# Side chains at the interface: a minibinder for YlbF

Our target is the cell fate regulator YlbF, of the YheA/YmcA/DUF963 family, from Eubacteriales.

Target sequence: MSSDVFEKARALGRSIVESEEFKEVQKCENAMIGNPDAQALLKKFHELQQAQKEKQKKGQSLTKEEARDFEQVQLKIVENKTIKAFSDAQEKFQNMMNEVMKIIKESGMKAVKE

Starting binder sequence: SPPPMTPENKIVLVNILVFNASLIARIEGKDNMIPQAESNIRALEKLAEDDDEEVRSKAKEAIAILRKEFGLPS

Predicted structure:
Amino acid sequence: MSSDVFEKARALGRSIVESEEFKEVQKCENAMIGNPDAQALLKKFHELQQAQKEKQKKGQSLTKEEARDFEQVQLKIVENKTIKAFSDAQEKFQNMMNEVMKIIKESGMKAVKE
Amino acid sequence: SPPPMTPENKIVLVNILVFNASLIARIEGKDNMIPQAESNIRALEKLAEDDDEEVRSKAKEAIAILRKEFGLPS
């Protein structure tokens, strides 16, 4: 009984990683990380987030120049084609996962509530 | 002055805020990754008040994902 539940969960996991949605996320993630411009933007974004967090710990706010730099990095991120492709792929994969979870939840809730 | 971001571009930022925190947690495996996740949640909370309904919805979904992944209260 419980071993069958786990076997079905493993089968679902295999189907998820075999899906076109999962494969596309992996492809786009690899392309994004391997793209020098995208990699530099994501690294700079992370560095600015760390700097902002450190200033917040000290009760400080960003200077106007720092805020402008942060905004410019964000604009470059949203305009980058390989980052956009990853974001689109991630949206499709998340939509598939949401539907999977909805099916599981509705099947279990129907059995319990009715 | 720079033009305001479109709702589509804000959704790209939402997805990067989720991905960035998850990637860092997998790579570093540090107990102190919770403050980074909380920082990203605060950024998403501003987007959850956006004028655009889709941006708000995606930001709220991203917050729920991060809270679940890092064991943070709802």
């Amino acid at each position: 009984m419980s071993s069958d539940v786990f076997e079905k969960a493993r089968a679902l996991g295999r189907s998820i990683v075999e899906s076109e949605e999962f494969k596309e996320v992996q492809k786009c993630e690899n392309a994004m990380i391997g793209n020098p411009d995208a990699q530099a933007l994501l690294k700079k974004f992370h560095e600015l987030q760390q700097a902002q967090k450190e200033k917040q710990k000290k009760g400080q706010s960003l200077t106007k120049e720092e805020a402008r730099d942060f905004e410019q990095v964000q604009l470059k991120i949203v305009e980058n084609k390989t980052i956009k492709a990853f974001s689109d792929a991630q949206e499709k994969f998340q939509n598939m996962m949401n539907e999977v979870m909805k099916i599981i939840k509705e099947s279990g809730m129907k059995a319990v509530k009715e | 002055s720079p033009p305001p971001m479109t709702p589509e571009n804000k959704i790209v930022l939402v997805n990067i805020l989720v991905f960035n925190a998850s990637l860092i947690a997998r790579i570093e495996g540090k107990d102190n990754m919770i403050p980074q996740a909380e920082s990203n949640i605060r950024a998403l909370e501003k987007l959850a008040e956006d004028d655009d309904e889709e941006v708000r919805s995606k930001a709220k979904e991203a917050i729920a994902i991060l809270r679940k992944e890092f064991g943070l209260p709802s």

All the structures and binding effects that follow are computed predictions, and none has been measured.

## 1. Leucine at 12, arginine at 36

We begin with leucine in place of Val12 and arginine in place of Gln36 on the binder, and predicted affinity falls relative to the starting design.

Val12, on the binder's first helix, nestles against the target's Val78, Lys84 and Ser87. Gln36, on the second helix, only grazes target Gln49 and Gln50. The variant has no reliable bound model, so we cannot read its contacts. Leucine may be too bulky for the valine's space, but arginine could also contribute. The starting design remains our parent sequence, the best so far, on which the next variant is built.

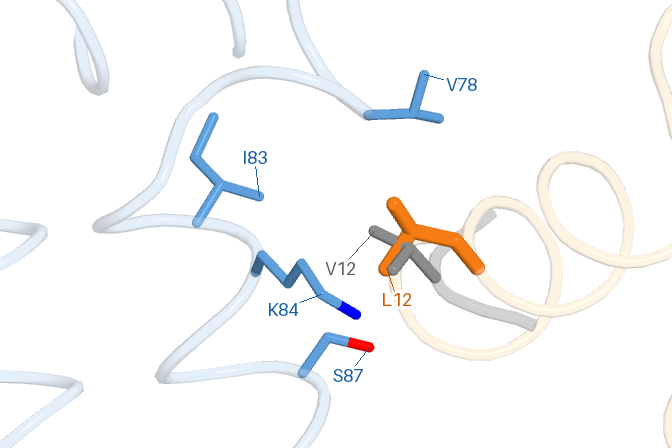
Leucine in place of binder Val12 beside target Val78, Lys84 and Ser87, with the old side chain gray, the new one orange and target residues blue. Dashes in these pictures mark polar contacts in a single prediction; the text counts only contacts that most of the models share.

## 2. Isoleucine at 2, phenylalanine at 5, leucine at 36

So, isoleucine in place of Pro2, phenylalanine in place of Met5 and leucine in place of Gln36, versus the parent sequence: they are predicted to bind about the same.

In the binder's opening loop, position 2 gives up packing against target Glu71 and just brushes Gln74. Phe5 keeps methionine's contacts with target Gln74 and Leu75 but loses Val78, while Leu36 finds target His46. Gains and losses may cancel, and we keep none of these replacements.

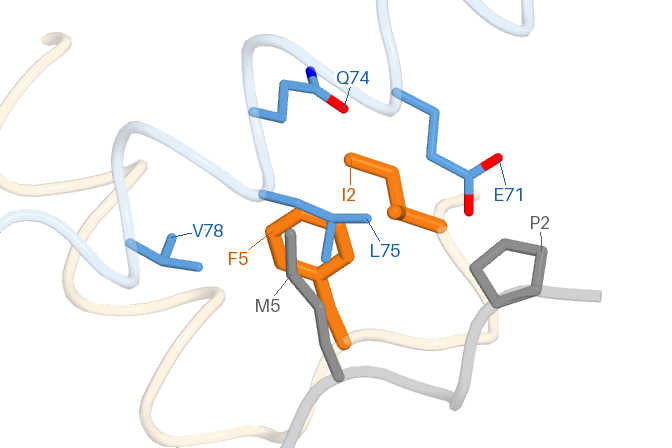
Phenylalanine in place of binder Met5 and isoleucine in place of Pro2, near target Glu71, Gln74, Leu75 and Val78.

## 3. Arginine at 24, glutamate at 58

Here's the deal with arginine in place of Ile24 and glutamate in place of Lys58: the variant is predicted to bind far worse.

In the parent sequence, Ile24 rests on target His46, and Lys58, on the third helix, forms a salt bridge with target Glu91. We get no trustworthy picture of the new complex, but glutamate would turn that attraction into repulsion, and arginine would put a charge where a nonpolar side chain sat. Either could be costly.

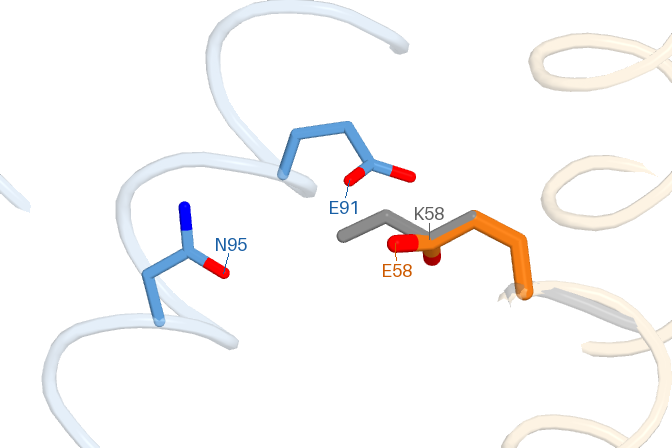
Glutamate in place of binder Lys58 near target Glu91 and Asn95, with the variant laid onto the parent's pose.

## 4. Leucine at 16

Once we put leucine in place of Ile16, binding is expected to decrease.

Ile16 sits in a hydrophobic patch made by the target's Leu42, Phe45, Ile83 and Phe86. Leucine has the same atoms but branches one carbon farther from the backbone. Its placement is uncertain, yet this lone replacement suggests that the patch is sensitive to shape as well as greasiness.

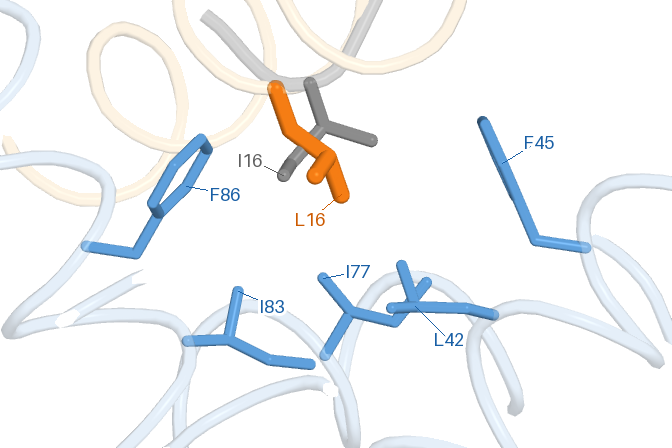
Leucine in place of binder Ile16, with target Leu42, Phe45, Ile83 and Phe86.

## 5. Glutamate at 19, tyrosine at 40

This variant is built with glutamate in place of Phe19 and tyrosine in place of Asn40. It is predicted to be a weaker binder than the parent sequence.

Phe19 lies against target Glu29, Met32 and Phe86, and Asn40 hydrogen-bonds to target Gln49. With no dependable model of the variant, we reason from chemistry. Glutamate removes an aromatic surface and brings a like charge toward Glu29, while tyrosine may be too long to preserve the hydrogen bond.

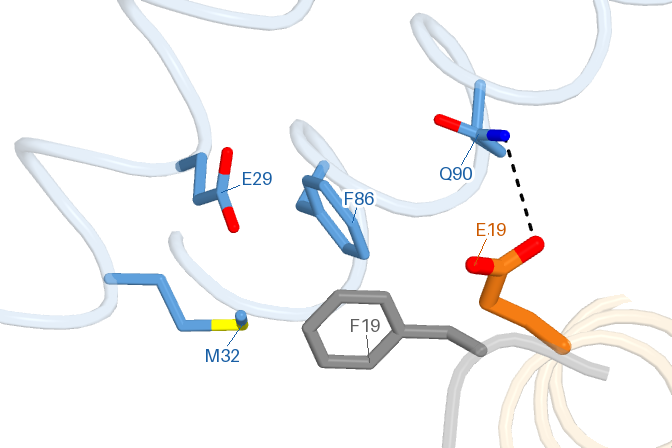
Glutamate in place of binder Phe19, with target Glu29, Met32 and Phe86.

## 6. Tryptophan at 9, leucine at 20

Now take tryptophan in place of Asn9 and leucine in place of Asn20; computed affinity drops sharply.

Asn9 leans on target Val78, and Asn20 lightly touches target His46 and Gln49. The variant cannot be placed with confidence. Perhaps tryptophan crowds Val78, or perhaps leucine suits its polar neighbours poorly, but we cannot separate the two.

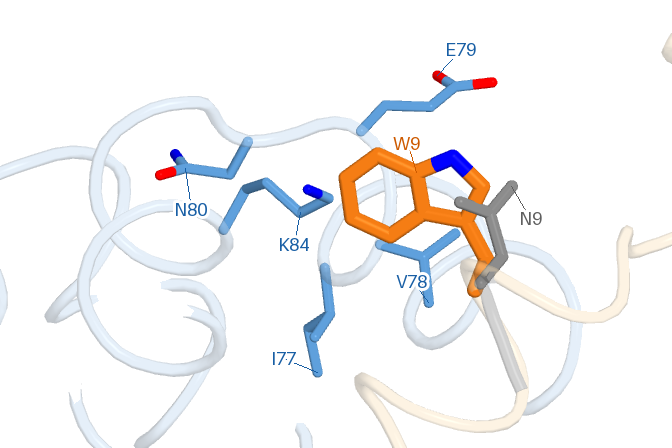
Tryptophan in place of binder Asn9 near target Val78, Glu79 and Lys84, with the variant laid onto the parent's pose.

## 7. Tyrosine at 8 and 58

So, tyrosine in place of both Glu8 and Lys58, versus the parent sequence: the variant is predicted to bind more weakly.

Both original residues make salt bridges, Glu8 with target Lys84 and Lys58 with target Glu91. Where the rings end up is unclear, but a neutral tyrosine cannot supply either charge pairing, which plausibly explains the loss.

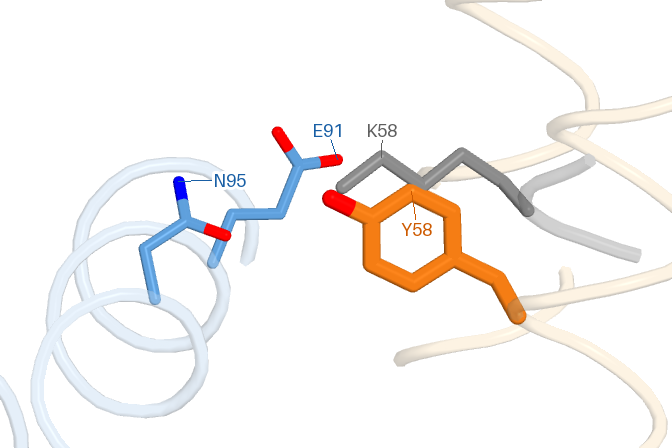
Tyrosine in place of binder Lys58, with target Glu91 and Asn95.

## 8. Alanine at 12

Here's the story with alanine in place of Val12: modelled binding is far worse.

This time the effect belongs to position 12 alone. No convincing complex emerges, but removing valine's two methyl groups probably leaves a gap against target Val78, Lys84 and Ser87. Recall that the variant carrying leucine here also loses ground. Together they suggest a space sized for valine, although the leucine never appears by itself.

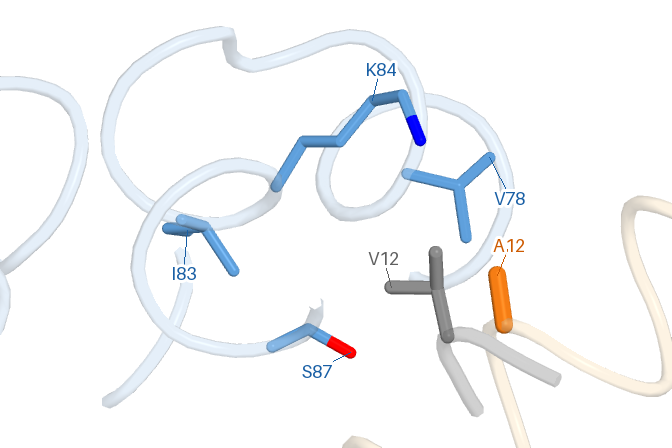
Alanine in place of binder Val12, with target Val78, Ile83, Lys84 and Ser87.

## 9. Serine at 11 and 26, tyrosine at 15

With serine in place of Ile11, tyrosine in place of Asn15 and serine in place of Arg26, binding is expected to fall steeply.

Ile11 only skims the target, but Asn15 hydrogen-bonds to target Ser87 and Glu91, and Arg26 forms a salt bridge with target Glu29. The new contacts are unresolved. Still, serine cannot replace that bridge, and tyrosine is unlikely to copy asparagine's compact bonding, so lost polar interactions are a reasonable guess.

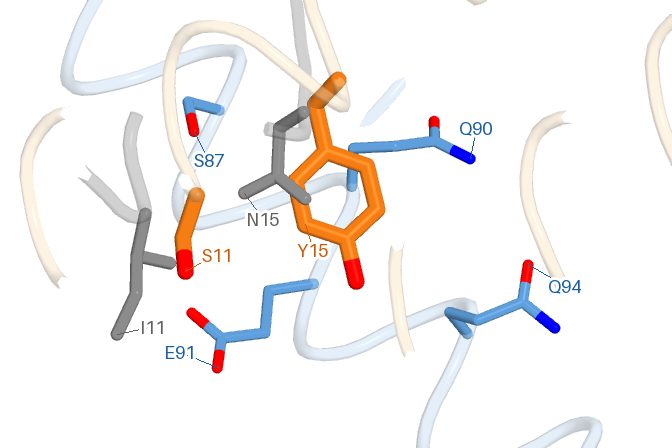
Tyrosine in place of binder Asn15 and serine in place of Ile11, with target Ser87, Gln90, Glu91 and Gln94.

## 10. Arginine at 16

From the parent sequence we build a variant with arginine in place of Ile16. It is predicted to be the weaker binder.

We are back at the target's Leu42, Phe45, Ile83 and Phe86, again without a reliable bound structure. Burying a charge among these residues would mean stripping away its water for little return. With leucine also falling short, isoleucine seems to offer both suitable chemistry and a suitable shape.

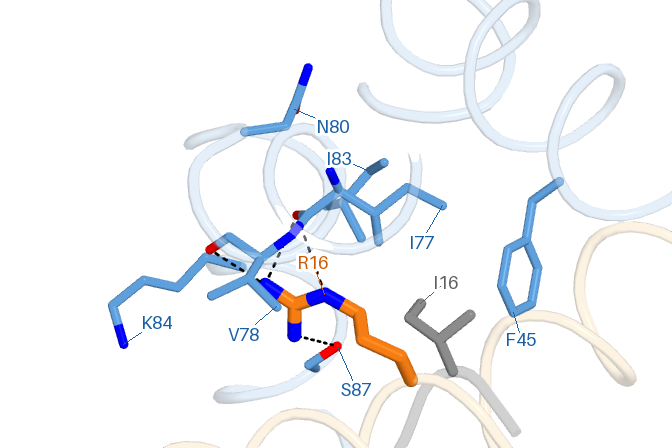
Arginine in place of binder Ile16, with target Phe45, Ile77, Val78 and Ile83.

## 11. Glutamine at 8, lysine at 13

Next come glutamine in place of Glu8 and lysine in place of Leu13; predicted affinity decreases.

Glutamine removes the charge that pairs with target Lys84. Lysine introduces one where leucine lies against target Gln74 and Val78. Either could hurt, and the variant's modelled position is too doubtful to tell us more.

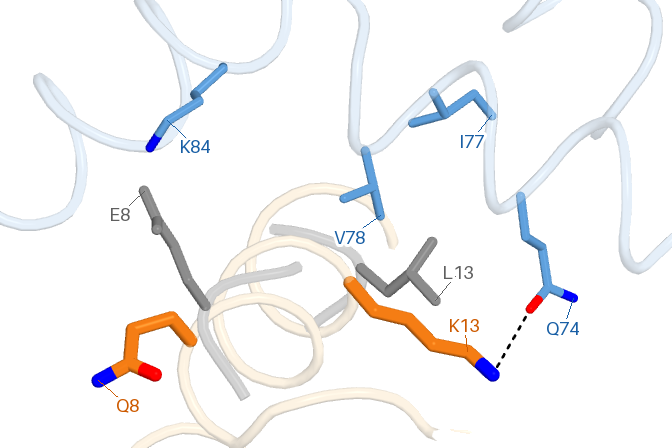
Lysine in place of binder Leu13 and glutamine in place of Glu8, with target Gln74, Val78 and Lys84.

## 12. Arginine at 3, glutamate at 9, phenylalanine at 17

So, arginine in place of Pro3, glutamate in place of Asn9 and phenylalanine in place of Leu17, versus the parent sequence: the variant is predicted to bind far tighter.

Pro3 has no lasting contact, whereas Arg3 lies along target Leu75 and forms a salt bridge with target Glu79. Arginine suits that pairing, with its hydrocarbon stem and charged tip. Glu9 keeps the contact with target Val78, and Phe17 the one with target Phe45. Elsewhere, binder Ile11, Phe19 and Gln36 settle against target Glu91, Ile33 and Gln49, respectively.

The new bridge is an attractive explanation, but no replacement is isolated here. All three pass into the new parent sequence.

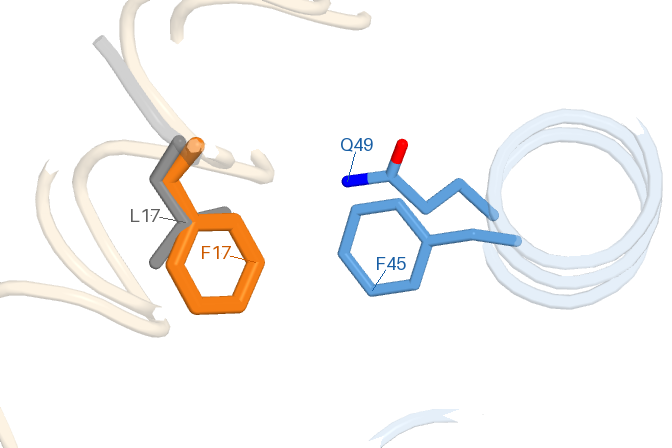
Phenylalanine in place of binder Leu17, with target Phe45 and Gln49.

## 13. Phenylalanine at 23

Here's the deal with phenylalanine in place of Leu23: it is predicted to bind the target better.

Leu23, on the first helix, makes no consistent contact, while Phe23 reaches target Ile33. The larger ring apparently spans the gap and covers hydrophobic surface that leucine misses. We carry it forward.

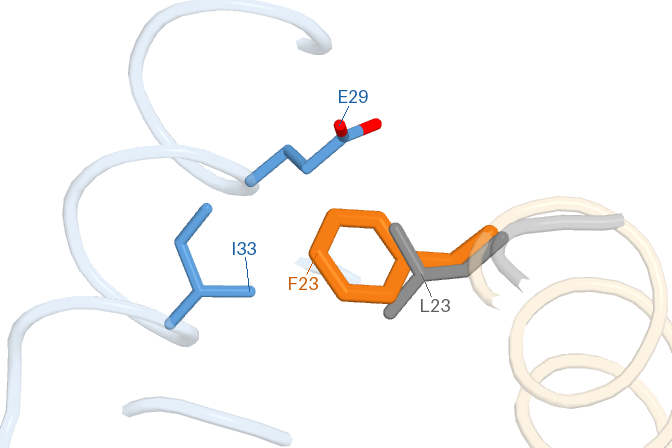
Phenylalanine in place of binder Leu23, with target Glu29 and Ile33.

## 14. Tryptophan at 19, leucine at 24

Once we have tryptophan in place of Phe19 and leucine in place of Ile24, binding is expected to increase.

In the current parent's model, Phe19 contacts target Glu29, Met32 and Phe86. Trp19 keeps these, extends to target Ile33 and Leu42, and hydrogen-bonds to Glu29. A broad ring bearing an NH donor makes sense for a greasy patch with an acidic edge. Leu24, like isoleucine before it, rests on target His46. The contacts point toward tryptophan, though we cannot divide the credit, and both join the parent sequence.

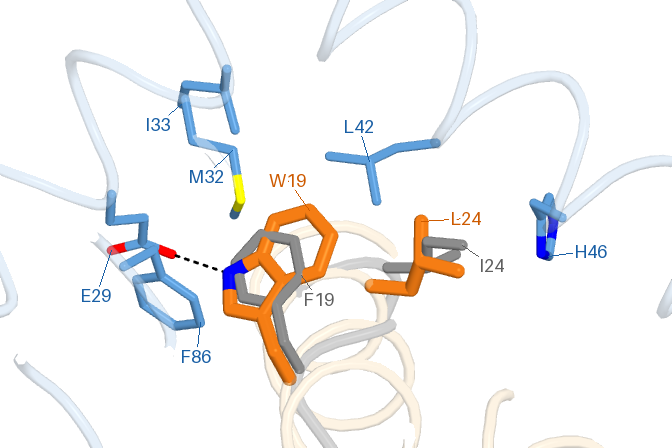
Tryptophan in place of binder Phe19 and leucine in place of Ile24, with target Glu29, Met32, Ile33, Leu42, His46 and Phe86.

## 15. Asparagine at 2

The next variant is built with asparagine in place of Pro2. It is predicted to be neither clearly stronger nor weaker.

Proline sits against target Glu71. Asparagine keeps that contact, adds a hydrogen bond to it and also meets target Leu75. Why no gain? The contacts don't say, though an exposed hydrogen bond may merely replace one to water. Proline stays.

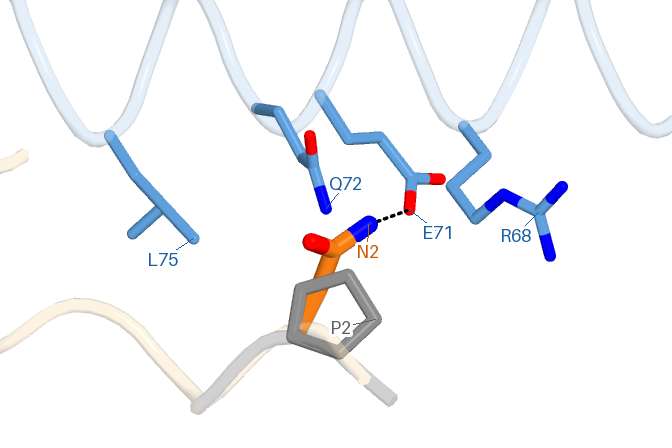
Asparagine in place of binder Pro2, with target Arg68, Glu71, Gln72 and Leu75.

## 16. Leucine at 17, glutamate at 42, arginine at 58

Now take leucine in place of Phe17, glutamate in place of Arg42 and arginine in place of Lys58 on the binder; computed affinity roughly matches the parent sequence.

Leu17 still meets target Phe45, binder position 42 still only grazes target Gln56, and Arg58 preserves the salt bridge to target Glu91. Binder Glu54 also ends up near Glu91, a possible repulsion. Unless effects are cancelling, position 17 does not need a ring, and either positive residue serves at 58. The parent sequence stands.

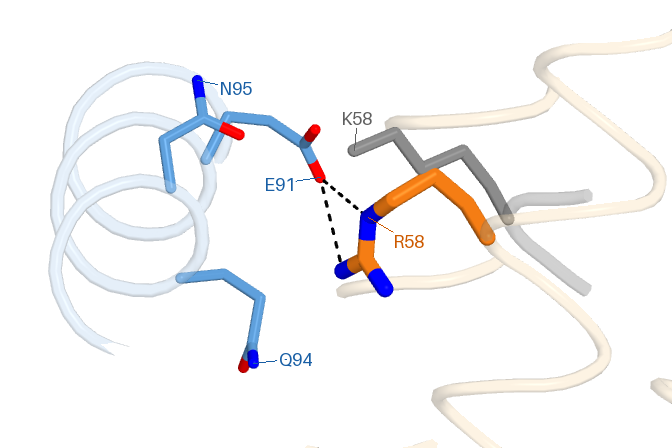
Arginine in place of binder Lys58, with target Glu91, Gln94 and Asn95.

## 17. Aspartate at 2 and 15, glutamine at 42

So, aspartate in place of both Pro2 and Asn15, with glutamine in place of Arg42, versus the parent sequence: predicted binding is about the same.

Asp2 brings a like charge near target Glu71. Asp15 keeps the hydrogen bond to target Ser87 but loses the one to Glu91, while lying against both. Gln42 gives up a faint contact with target Gln56. You might expect a penalty from the neighbouring negative charges, and the contacts do not explain its absence. We keep the parent sequence.

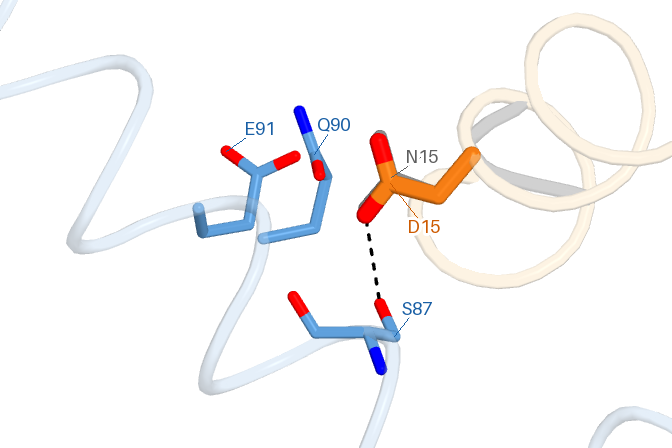
Aspartate in place of binder Asn15, with target Ser87, Gln90 and Glu91.

## 18. Isoleucine at 13, methionine at 36

Here's the story with isoleucine in place of Leu13 and methionine in place of Gln36: modelled binding hardly changes.

Leu13 now touches only target Gln74, and isoleucine adds Val78. Met36 trades glutamine's hydrogen bond to target Gln49 for packing against His46, while binder Met5 loses target Gln74 and Leu75. It looks like an even exchange, and neither replacement is kept.

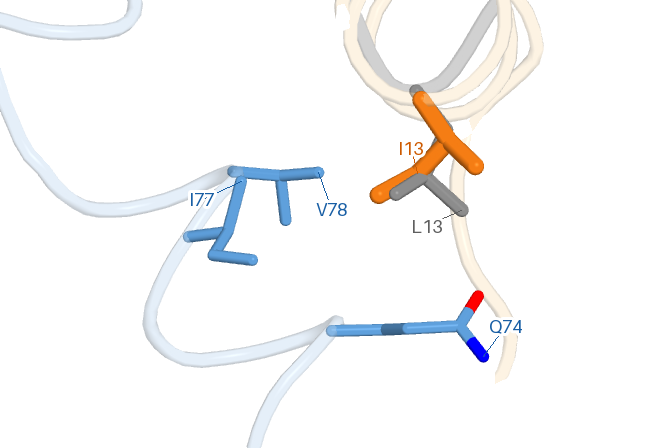
Isoleucine in place of binder Leu13, with target Gln74, Ile77 and Val78.

## What YlbF wants from a binder

The best design overall is variant 14, carrying Arg3, Glu9, Phe17, Trp19, Phe23 and Leu24. It is predicted to bind far better than the start, with a confidently modelled interface.

Its sequence: SPRPMTPEEKIVLVNIFVWNASFLARIEGKDNMIPQAESNIRALEKLAEDDDEEVRSKAKEAIAILRKEFGLPS

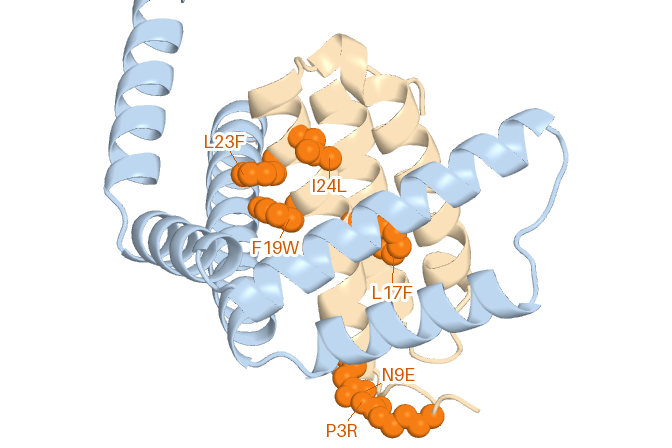
The whole final complex, with the target pale blue, the binder pale orange and side chains that differ from the start as orange spheres.

The predictions favor a closely fitted, largely hydrophobic face on the binder's first helix. That means valine at 12 against target Val78, Lys84 and Ser87, and isoleucine at 16 in the patch around target Phe45 and Phe86. Farther along, they favor aromatics: phenylalanine at 23 reaching target Ile33 and, with less direct evidence, tryptophan at 19 bonding to target Glu29. Either leucine or phenylalanine appears to serve at 17.

Around that face, the favored design sets positive side chains at 3, 26 and 58 opposite target Glu79, Glu29 and Glu91. Amides supply hydrogen bonds, from binder Asn15 to target Ser87 and Glu91, and from binder Asn20, Gln36 and Asn40 to target Gln49. Binder positions 2, 36 and 42 look comparatively tolerant.

What should you avoid? The predictions argue most directly against shrinking Val12 and against leucine or arginine at 16. More tentatively, since these replacements come in groups, they disfavor charges at 13, 19 and 24, bulky rings at 9 and 15, and giving up the binder's salt bridges.